# Antibody Fv designs against a Bacillus phage gp6-like head-tail connector protein

Target: MLEEVKRYLRIDGDEEDQDIESFINTAKQDLIDAGVNENRLVTDLGKTAIKIIVGSLYDGEESKLSKTLLNIITKLKYCGEAP

Starting Fv (heavy and light chains, each numbered sequentially): VH: DVQLQESGPSLVKPSQTLSLTCSVTGDSVTSGDWSWIRKFPGNRLEYMGYVTRDGVAFYNPSLKSRISITRDTSKNQYYLDLNSVTTEDTATYYCANFNGYYWGQGTLVTVSA VL: DIVLTQSPATLSVTPGNSVSLSCRASQSVEQLLHWYQQKSHESPRLLIKFATTLMSGIPSRFSGSGSGTDFTLSINSVETEDFGMYFCQQDYVHPFTFGGGTKLEIK

Here is the predicted structure of the unmutated complex.
Amino acid sequence: MLEEVKRYLRIDGDEEDQDIESFINTAKQDLIDAGVNENRLVTDLGKTAIKIIVGSLYDGEESKLSKTLLNIITKLKYCGEAP
Amino acid sequence: DVQLQESGPSLVKPSQTLSLTCSVTGDSVTSGDWSWIRKFPGNRLEYMGYVTRDGVAFYNPSLKSRISITRDTSKNQYYLDLNSVTTEDTATYYCANFNGYYWGQGTLVTVSA
Amino acid sequence: DIVLTQSPATLSVTPGNSVSLSCRASQSVEQLLHWYQQKSHESPRLLIKFATTLMSGIPSRFSGSGSGTDFTLSINSVETEDFGMYFCQQDYVHPFTFGGGTKLEIK
């Protein structure tokens, strides 16, 4: 996951690896706290959600509840079924 | 240390409702997602459905008109109700957490006149 | 519905030999394919999660491979305790489904 996030953020080198891993763990926990089952985090959609959240954390912003992120979270929570 | 245990009748007559209870210990029913799965004679497994920690239930479409999965948070239990049973509903019924880490022992329910 | 097709239906093996069990999905499930063992009169036991992750307490002779639609459970040097039913299961999309199972039996 670390290398995928680094590519997403266009980060070269290893200097920030511990910080990025911490952001990844925070993103996973945010999704779990929002009601996403941990099994969903390994999916392509789950990884996309993690990258979006890490990007916000990396830029020094709060985790954004953008319309895109909320839609992704909904799909993750209900395994593709609409509520 | 999570443990699950099924309870309910072992014999149900056709057209009646099959009602089972899963008692959860070692975790709160509101902290997990909880499933019902059954095994037919001949070793075929069917995922019947589950209830989320938010209390939202999802059912196999083959059972949707007959199945209900509910919970009682004060008793730390969740339930299966299967309406209008036939002999084809004879199976061993399991409760399990959604992720598959914890399973009950299973309970054989026979549907017979 | 995603159909999981397990082959062979029955696999006869002499203890000490190695075997591979196949599970094929009718459409991609990514890595959300899990392997269970079920012995007579027991509940299913999770062996492999996410196609390749060996669960704690499961002997290292078990391994899983594959992603998408084609998955394999391998048992290196089968032991007598390994005989029983093996099921694959997907939880990628509703309804969640099991494969038809492979019976591993003594030759």

All structures and binding outcomes here are computed predictions, untested by experiment.

## Design 1: heavy R53A + heavy F58L + light D91S + light F96P

Heavy R53 grazes target I32 and N37, and heavy F58 rests against target Y78 and E81. Light D91 hydrogen-bonds to target N39 and, through its backbone, R40, while light F96 covers target C79.

With these substitutions, predicted binding weakens sharply. No reliable pose emerges, though losing two aromatic rings and a polar contact together is a plausible cause. The starting Fv remains the current lead.

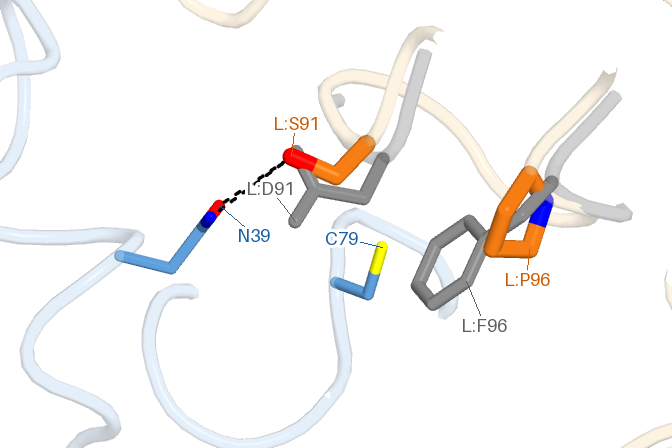
Light D91S + light F96P near target N39 and C79, with old side chains gray, new ones orange and target residues blue. Each close-up shows one of several predicted models, with close polar atoms joined by dashes; the text follows the consensus of the predictions, so the two can differ.

## Design 2: heavy F58I + light H94K

Heavy F58 lies against target Y78 and E81, and light H94 also touches E81.

The predicted outcome for target engagement is an improvement, making this the current lead. Heavy I58 keeps the Y78 contact. Light K94 packs against target C79 and hydrogen-bonds to the backbone of Y78 and E81. Lysine's long, flexible chain probably helps it reach those carbonyls, although the two substitutions share the credit. Light D91 loses its bond to target N39.

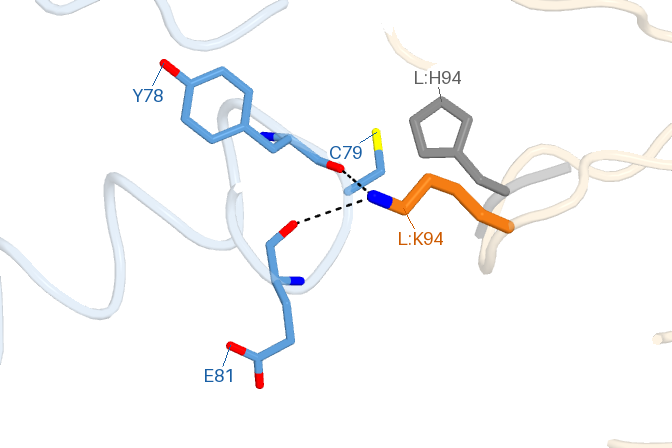
Light H94K beside target Y78, C79 and E81.

## Design 3: heavy V56T + heavy Y101W + light D91H

Heavy V56 sits against target Y78 and P83, heavy Y101 skims target N39, and light D91 makes a backbone bond to target R40.

Modelled affinity turns out lower. Heavy T56 gains a hydrogen bond to target K77 but leaves P83, heavy W101 finds no stable contact, and light H91 keeps the backbone bond. Heavy T52 also slips off target Y78, so the new bond may not repay the lost packing.

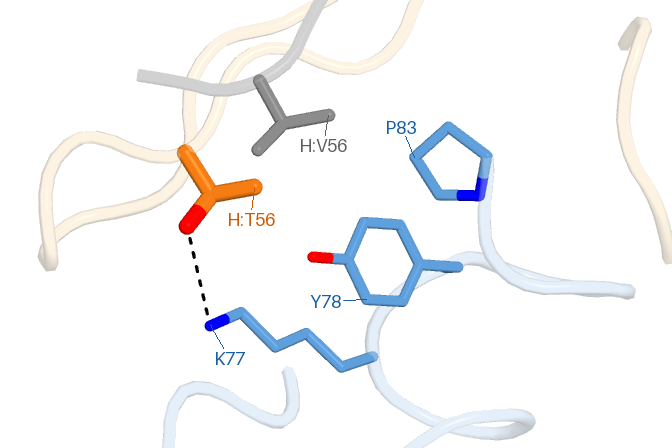
Heavy V56T among target K77, Y78 and P83.

## Design 4: heavy A57T + heavy I58L + light Q31E + light K94N

Heavy A57 brushes target P83, heavy I58 contacts target Y78, and light Q31 has no regular partner. Light K94 holds the target's Y78 to E81 stretch.

Carrying these substitutions, the Fv is predicted to bind worse than the current lead. Heavy L58 spreads onto target C79 and E81, while heavy T57 and light E31 contribute little contact. The shorter light N94 bonds backbone to backbone with C79 but lacks lysine's two bonds. That, plus lost packing at heavy T52, V56 and F98, may explain the drop.

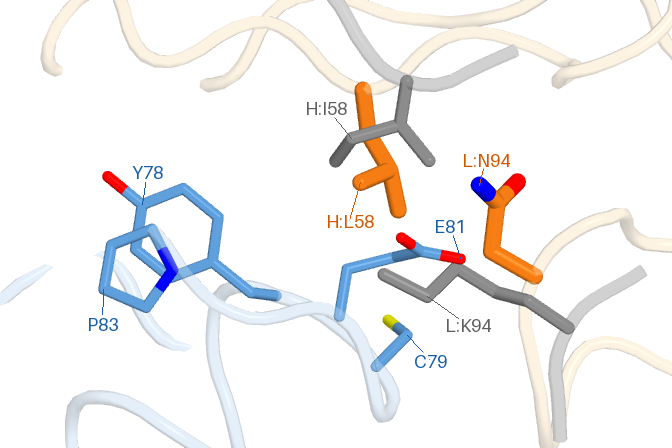
Light K94N + heavy I58L near target Y78, C79, E81 and P83.

## Design 5: heavy Y50M + light Y92F + light F96Y

Heavy Y50 lightly touches target K77, Y78 and C79. Light Y92 bonds through its backbone to target R40, and light F96 packs against C79.

In predicted binding, this is a step backward. Light F92 keeps its bond and adds target T43, but heavy M50 loses contact and light Y96 only grazes C79. Heavy F98 leaves C79 too, suggesting a looser fit around the cysteine.

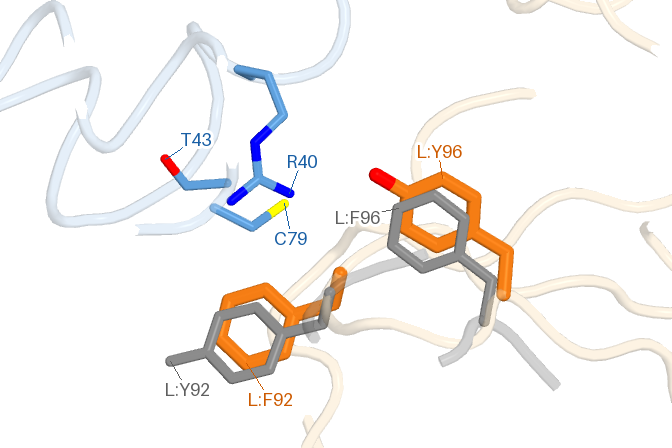
Light Y92F + light F96Y with target R40, T43 and C79.

## Design 6: heavy I58Y + heavy F98Y + heavy Y101S + light F96Y

Heavy I58 meets target Y78, heavy F98 spans target N37 and C79, heavy Y101 skims target N39, and light F96 covers C79.

Were the Fv to take these on, the expected result would be a large loss of binding. Heavy Y58 moves to target E81, heavy Y98 keeps only N37, heavy S101 makes no stable contact, and light Y96 hardly reaches C79. The salt bridge from heavy D54 to target K77 also disappears. The added hydroxyls may fit poorly around the fairly nonpolar cysteine.

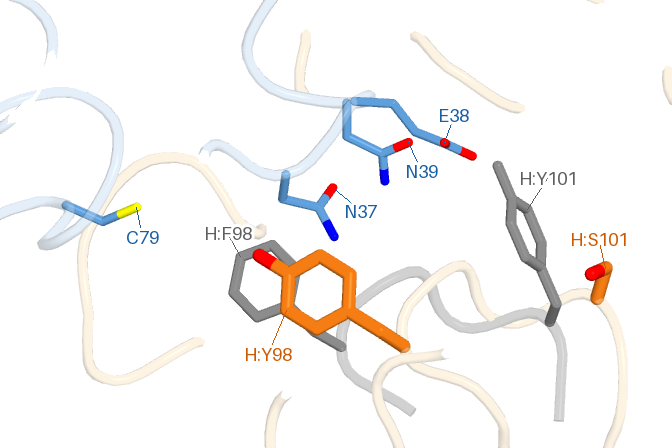
Heavy F98Y + heavy Y101S near target N37, E38, N39 and C79.

## Design 7: heavy A57T + heavy N99G + heavy Y101E + light D91V

Heavy N99 hydrogen-bonds to target N37, E38 and N39. Heavy A57 and Y101 brush target P83 and N39 respectively, and light D91 has its backbone bond to target R40.

With this set, computed binding falls steeply, and the Fv has no dependable placement. Glycine's lack of a hydrogen-bonding side chain is one suspect among several.

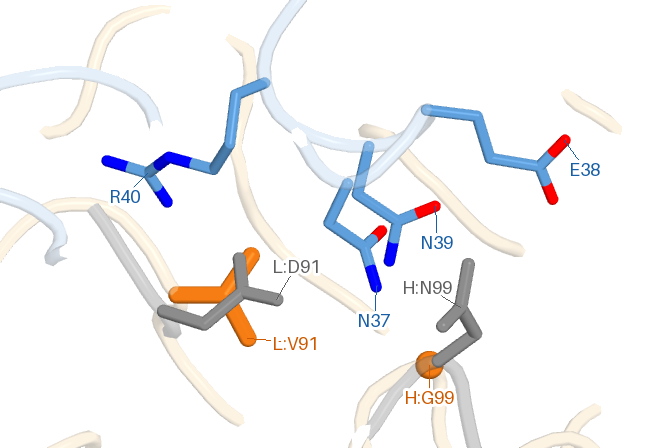
Heavy N99G + light D91V laid onto the earlier design's pose, beside target N37, E38, N39 and R40.

## Design 8: heavy D54P + heavy Y101F + light Y92F

Heavy D54 forms the salt bridge to target K77, heavy Y101 grazes target N39, and light Y92 bonds to target R40 by its backbone.

The modelled outcome for engagement is a loss. Heavy P54 touches target G35, heavy F101 has no lasting contact, and light F92 again adds target T43. Proline cannot pair with a positive charge, and neighbouring heavy T52 and V56 lose packing, so the loop's grip probably suffers.

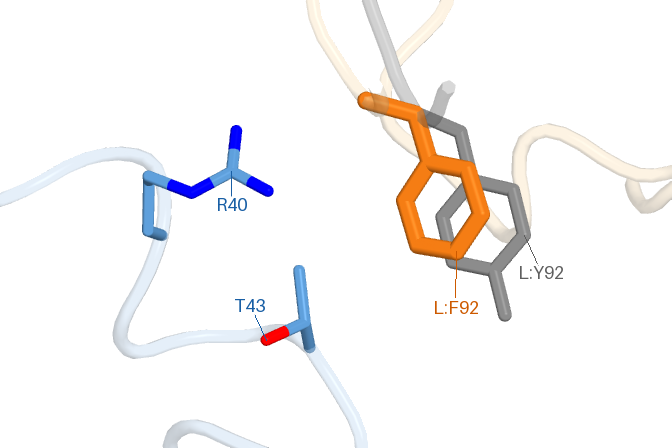
Light Y92F beside target R40 and T43.

## Design 9: heavy R53K + heavy N99G + light D91Q

Heavy R53 skims target I32, G35 and N37, heavy N99 bonds to target N37 through N39, and light D91 to target R40.

Predicted affinity turns out much lower, with no trustworthy pose. Heavy N99G again accompanies a collapse, but both times light position 91 changes too, so neither can be singled out.

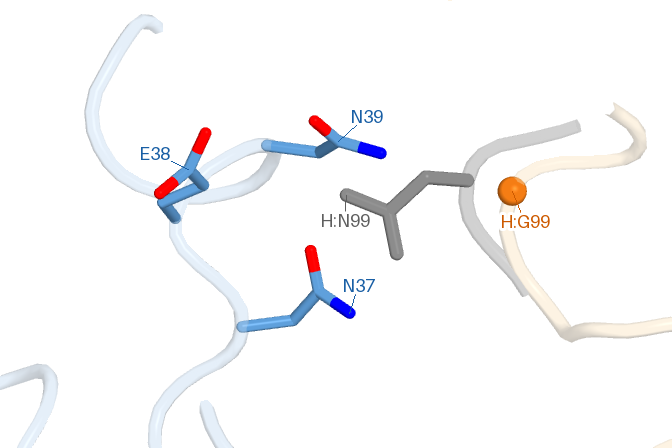
Heavy N99G next to target N37, E38 and N39.

## Design 10: heavy Y50N + light F50Y

Heavy Y50 sits at the edge of target K77, Y78 and C79, while light F50 lies against target N39 and V42.

Carrying this pair, the Fv is expected to bind far worse than the current lead. Light Y50 keeps both contacts, heavy N50 has none, and heavy F98 and N99 lose target C79 and N37 respectively. The heavy-chain tyrosine may support nearby loops, though the contacts don't fully explain so large a drop.

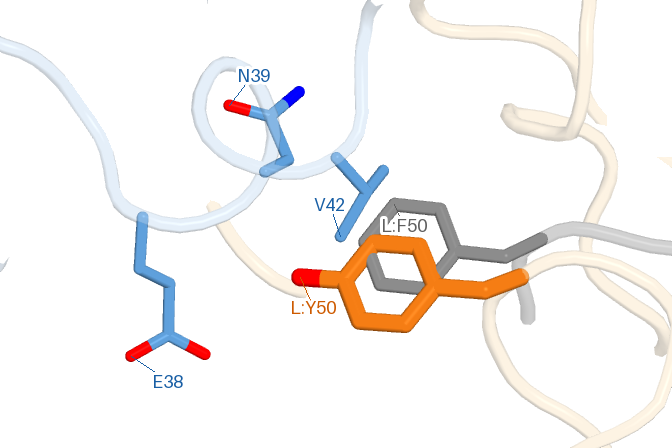
Light F50Y near target E38, N39 and V42.

## Design 11: heavy D33T + heavy R53L + light D91Y

Heavy D33 hydrogen-bonds to target N37, heavy R53 brushes target I32, G35 and N37, and light D91 bonds to target R40.

For predicted binding, this is a long step backward. Without a credible pose, I can only suggest that losing polar partners near N37, or adding bulk at light position 91, is costly.

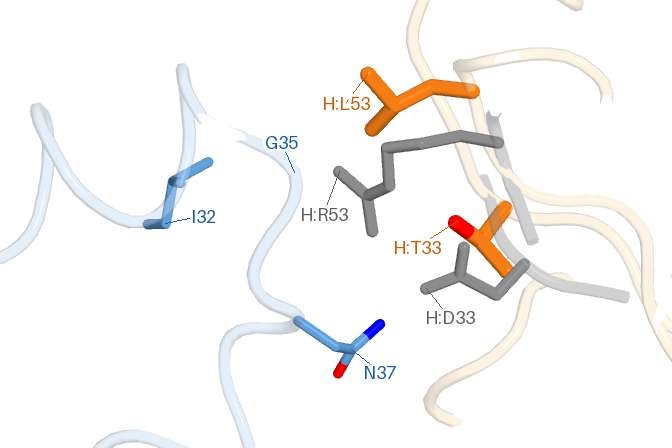
Heavy R53L + heavy D33T near target I32, G35 and N37.

## Design 12: heavy T52V + light F50L + light K94T + light F96V

Heavy T52 touches target Y78, and light F50 covers target N39 and V42. Light K94 bonds to the backbone of target Y78 and E81 and shares C79 with light F96.

Were the Fv to adopt these, binding would be predicted to improve, so this becomes the current lead. Heavy V52 and light L50 keep their predecessors' contacts, while light L32 and Y92 gain packing against target R40 and T43 respectively. Valine may suit the Y78 ring better than polar threonine does. However, light T94 only touches E81, light V96 loses C79, and heavy D33 loses its bond to target N37, so the contacts explain the gain only partly.

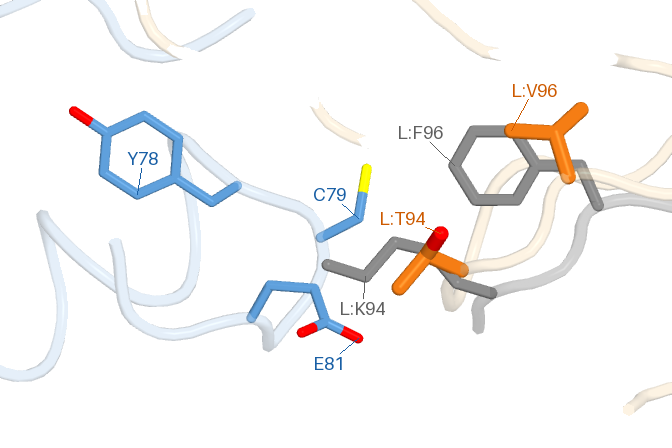
Light K94T + light F96V beside target Y78, C79 and E81.

## Design 13: light E30Y + light L32N + light T94F

Light E30 packs against target T43 and D44 and bonds to the D44 backbone, despite their like charges. Light L32 rests on target R40 and T43, and light T94 on target E81.

With these substitutions, modelled binding weakens greatly and no reliable pose remains. Replacing both residues that meet T43 may undo this side of the interface.

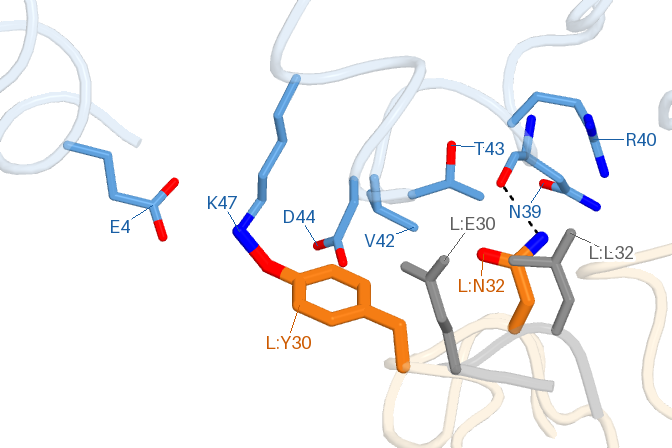
Light E30Y + light L32N around target R40, V42, T43 and D44.

## Design 14: heavy Y101V + light L32D + light D91Y

Heavy Y101 grazes target E38 and N39, light L32 packs against target R40 and T43, and light D91 bonds to R40.

The computed outcome for engagement is a severe loss, again without a dependable pose. Aspartate near arginine looks attractive, but leucine's nonpolar packing may matter more. The other substitutions could equally be responsible.

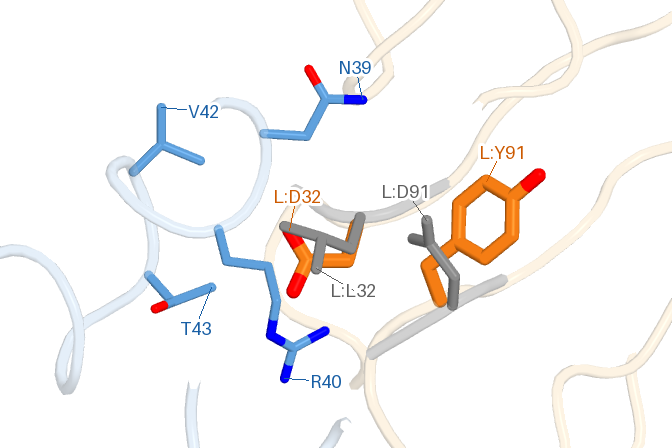
Light L32D + light D91Y laid onto the earlier design's pose, near target N39, R40, V42 and T43.

## Design 15: heavy I58L + light E30W + light V93I

Heavy I58 now contacts target Y78 and E81, light E30 holds target T43 and D44, and light V93 brushes target C79.

Expected affinity turns out far lower. Heavy L58 and light I93 keep the same contacts, whereas light W30 only packs against D44. The lost backbone bond and T43 contact probably outweigh any relief from charge repulsion.

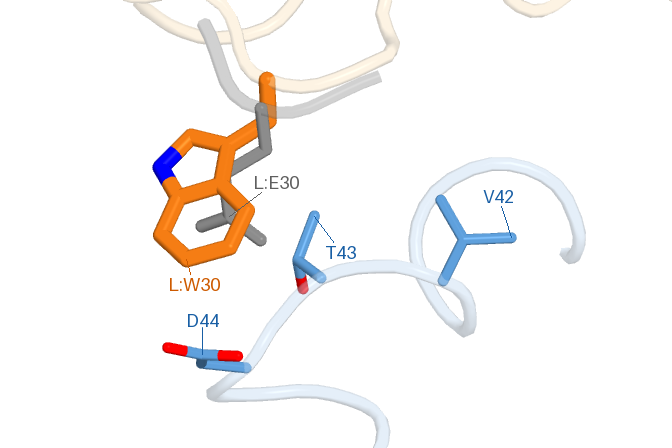
Light E30W beside target V42, T43 and D44.

## Design 16: light Q31N + light D91L + light Y92H + light T94A

Light Q31 skims target V42. Light D91 and Y92 both make backbone bonds to target R40, with the tyrosine also covering target T43, and light T94 touches target E81.

Carrying these, the Fv is predicted to bind much worse than the current lead. Both R40 bonds survive and light N31 still skims V42, but light H92 loses T43 and light A94 trades E81 for a backbone bond to target C79. Thinner packing may contribute, though with the heavy chain gaining hydrogen bonds, the size of the loss is unexplained.

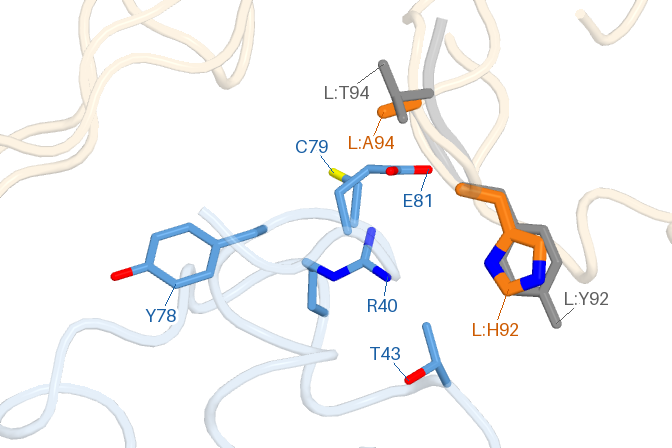
Light Y92H + light T94A with target R40, T43, Y78, C79 and E81.

## Design 17: heavy D33E + light T94K + light V96F

Heavy D33 now barely reaches target N37, light T94 touches target E81, and light V96 has no stable contact.

In predicted binding, this is an improvement over the current lead, and it is kept. Heavy E33, one carbon longer, restores the N37 hydrogen bond. Light K94 again bonds to the target Y78 backbone and joins light F96 against target C79, while heavy R53 gains a bond to the target I32 backbone. Longer reach plausibly helps, though no substitution is tested alone.

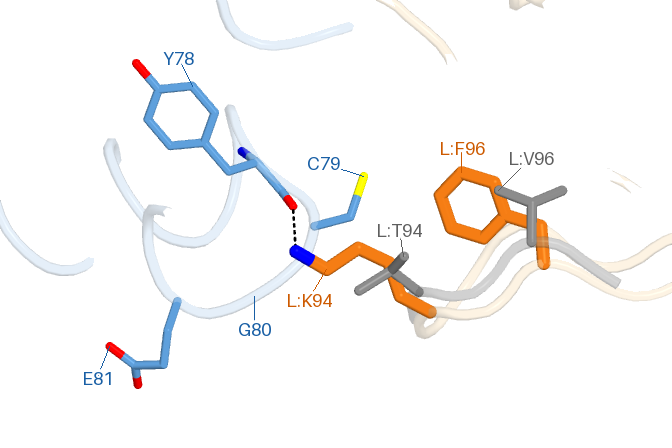
Light T94K + light V96F near target Y78, C79, G80 and E81.

## What the predictions favor at this target

Design 17 is the best overall, with a confidently modelled interface and predicted binding far better than the starting Fv's. Its net substitutions are heavy D33E + heavy T52V + heavy F58I + light F50L + light H94K.

Final Fv: VH: DVQLQESGPSLVKPSQTLSLTCSVTGDSVTSGEWSWIRKFPGNRLEYMGYVVRDGVAIYNPSLKSRISITRDTSKNQYYLDLNSVTTEDTATYYCANFNGYYWGQGTLVTVSA VL: DIVLTQSPATLSVTPGNSVSLSCRASQSVEQLLHWYQQKSHESPRLLIKLATTLMSGIPSRFSGSGSGTDFTLSINSVETEDFGMYFCQQDYVKPFTFGGGTKLEIK

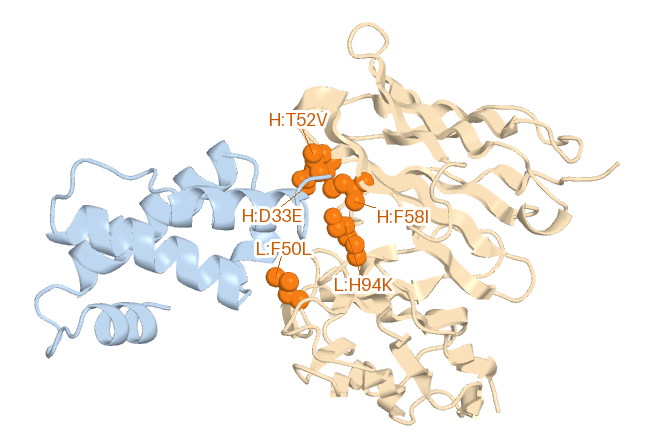
The final complex, with the target pale blue, the binder pale orange and side chains that differ from the start as orange spheres.

Around target Y78, the predictions favor branched nonpolar side chains (heavy V52, V56 and I58), with an acid at heavy position 54 for target K77. Light K94 reaches the Y78 backbone and packs against target C79 alongside light F96, although design 12 shows that an improvement is possible without either.

Target N37 suits hydrogen-bonding partners, heavy E33 and N99, with heavy F98 packed beside them and heavy R53 reaching the target I32 backbone. From target N39 to D44, the favored arrangement combines packing by light L32, L50 and Y92, backbone bonds from light D91 and Y92 to R40, and light E30's bond to the D44 backbone.

Every design changes several positions, so the cautions are tentative. The predictions disfavor glycine at heavy 99, proline at heavy 54, tyrosine at light 96, polar residues at light 32 and aromatics at light 30. Every design replacing heavy Y50, heavy Y101 or light D91 also scores as a predicted loss, so modest side-chain contact is a poor reason to treat a position as free.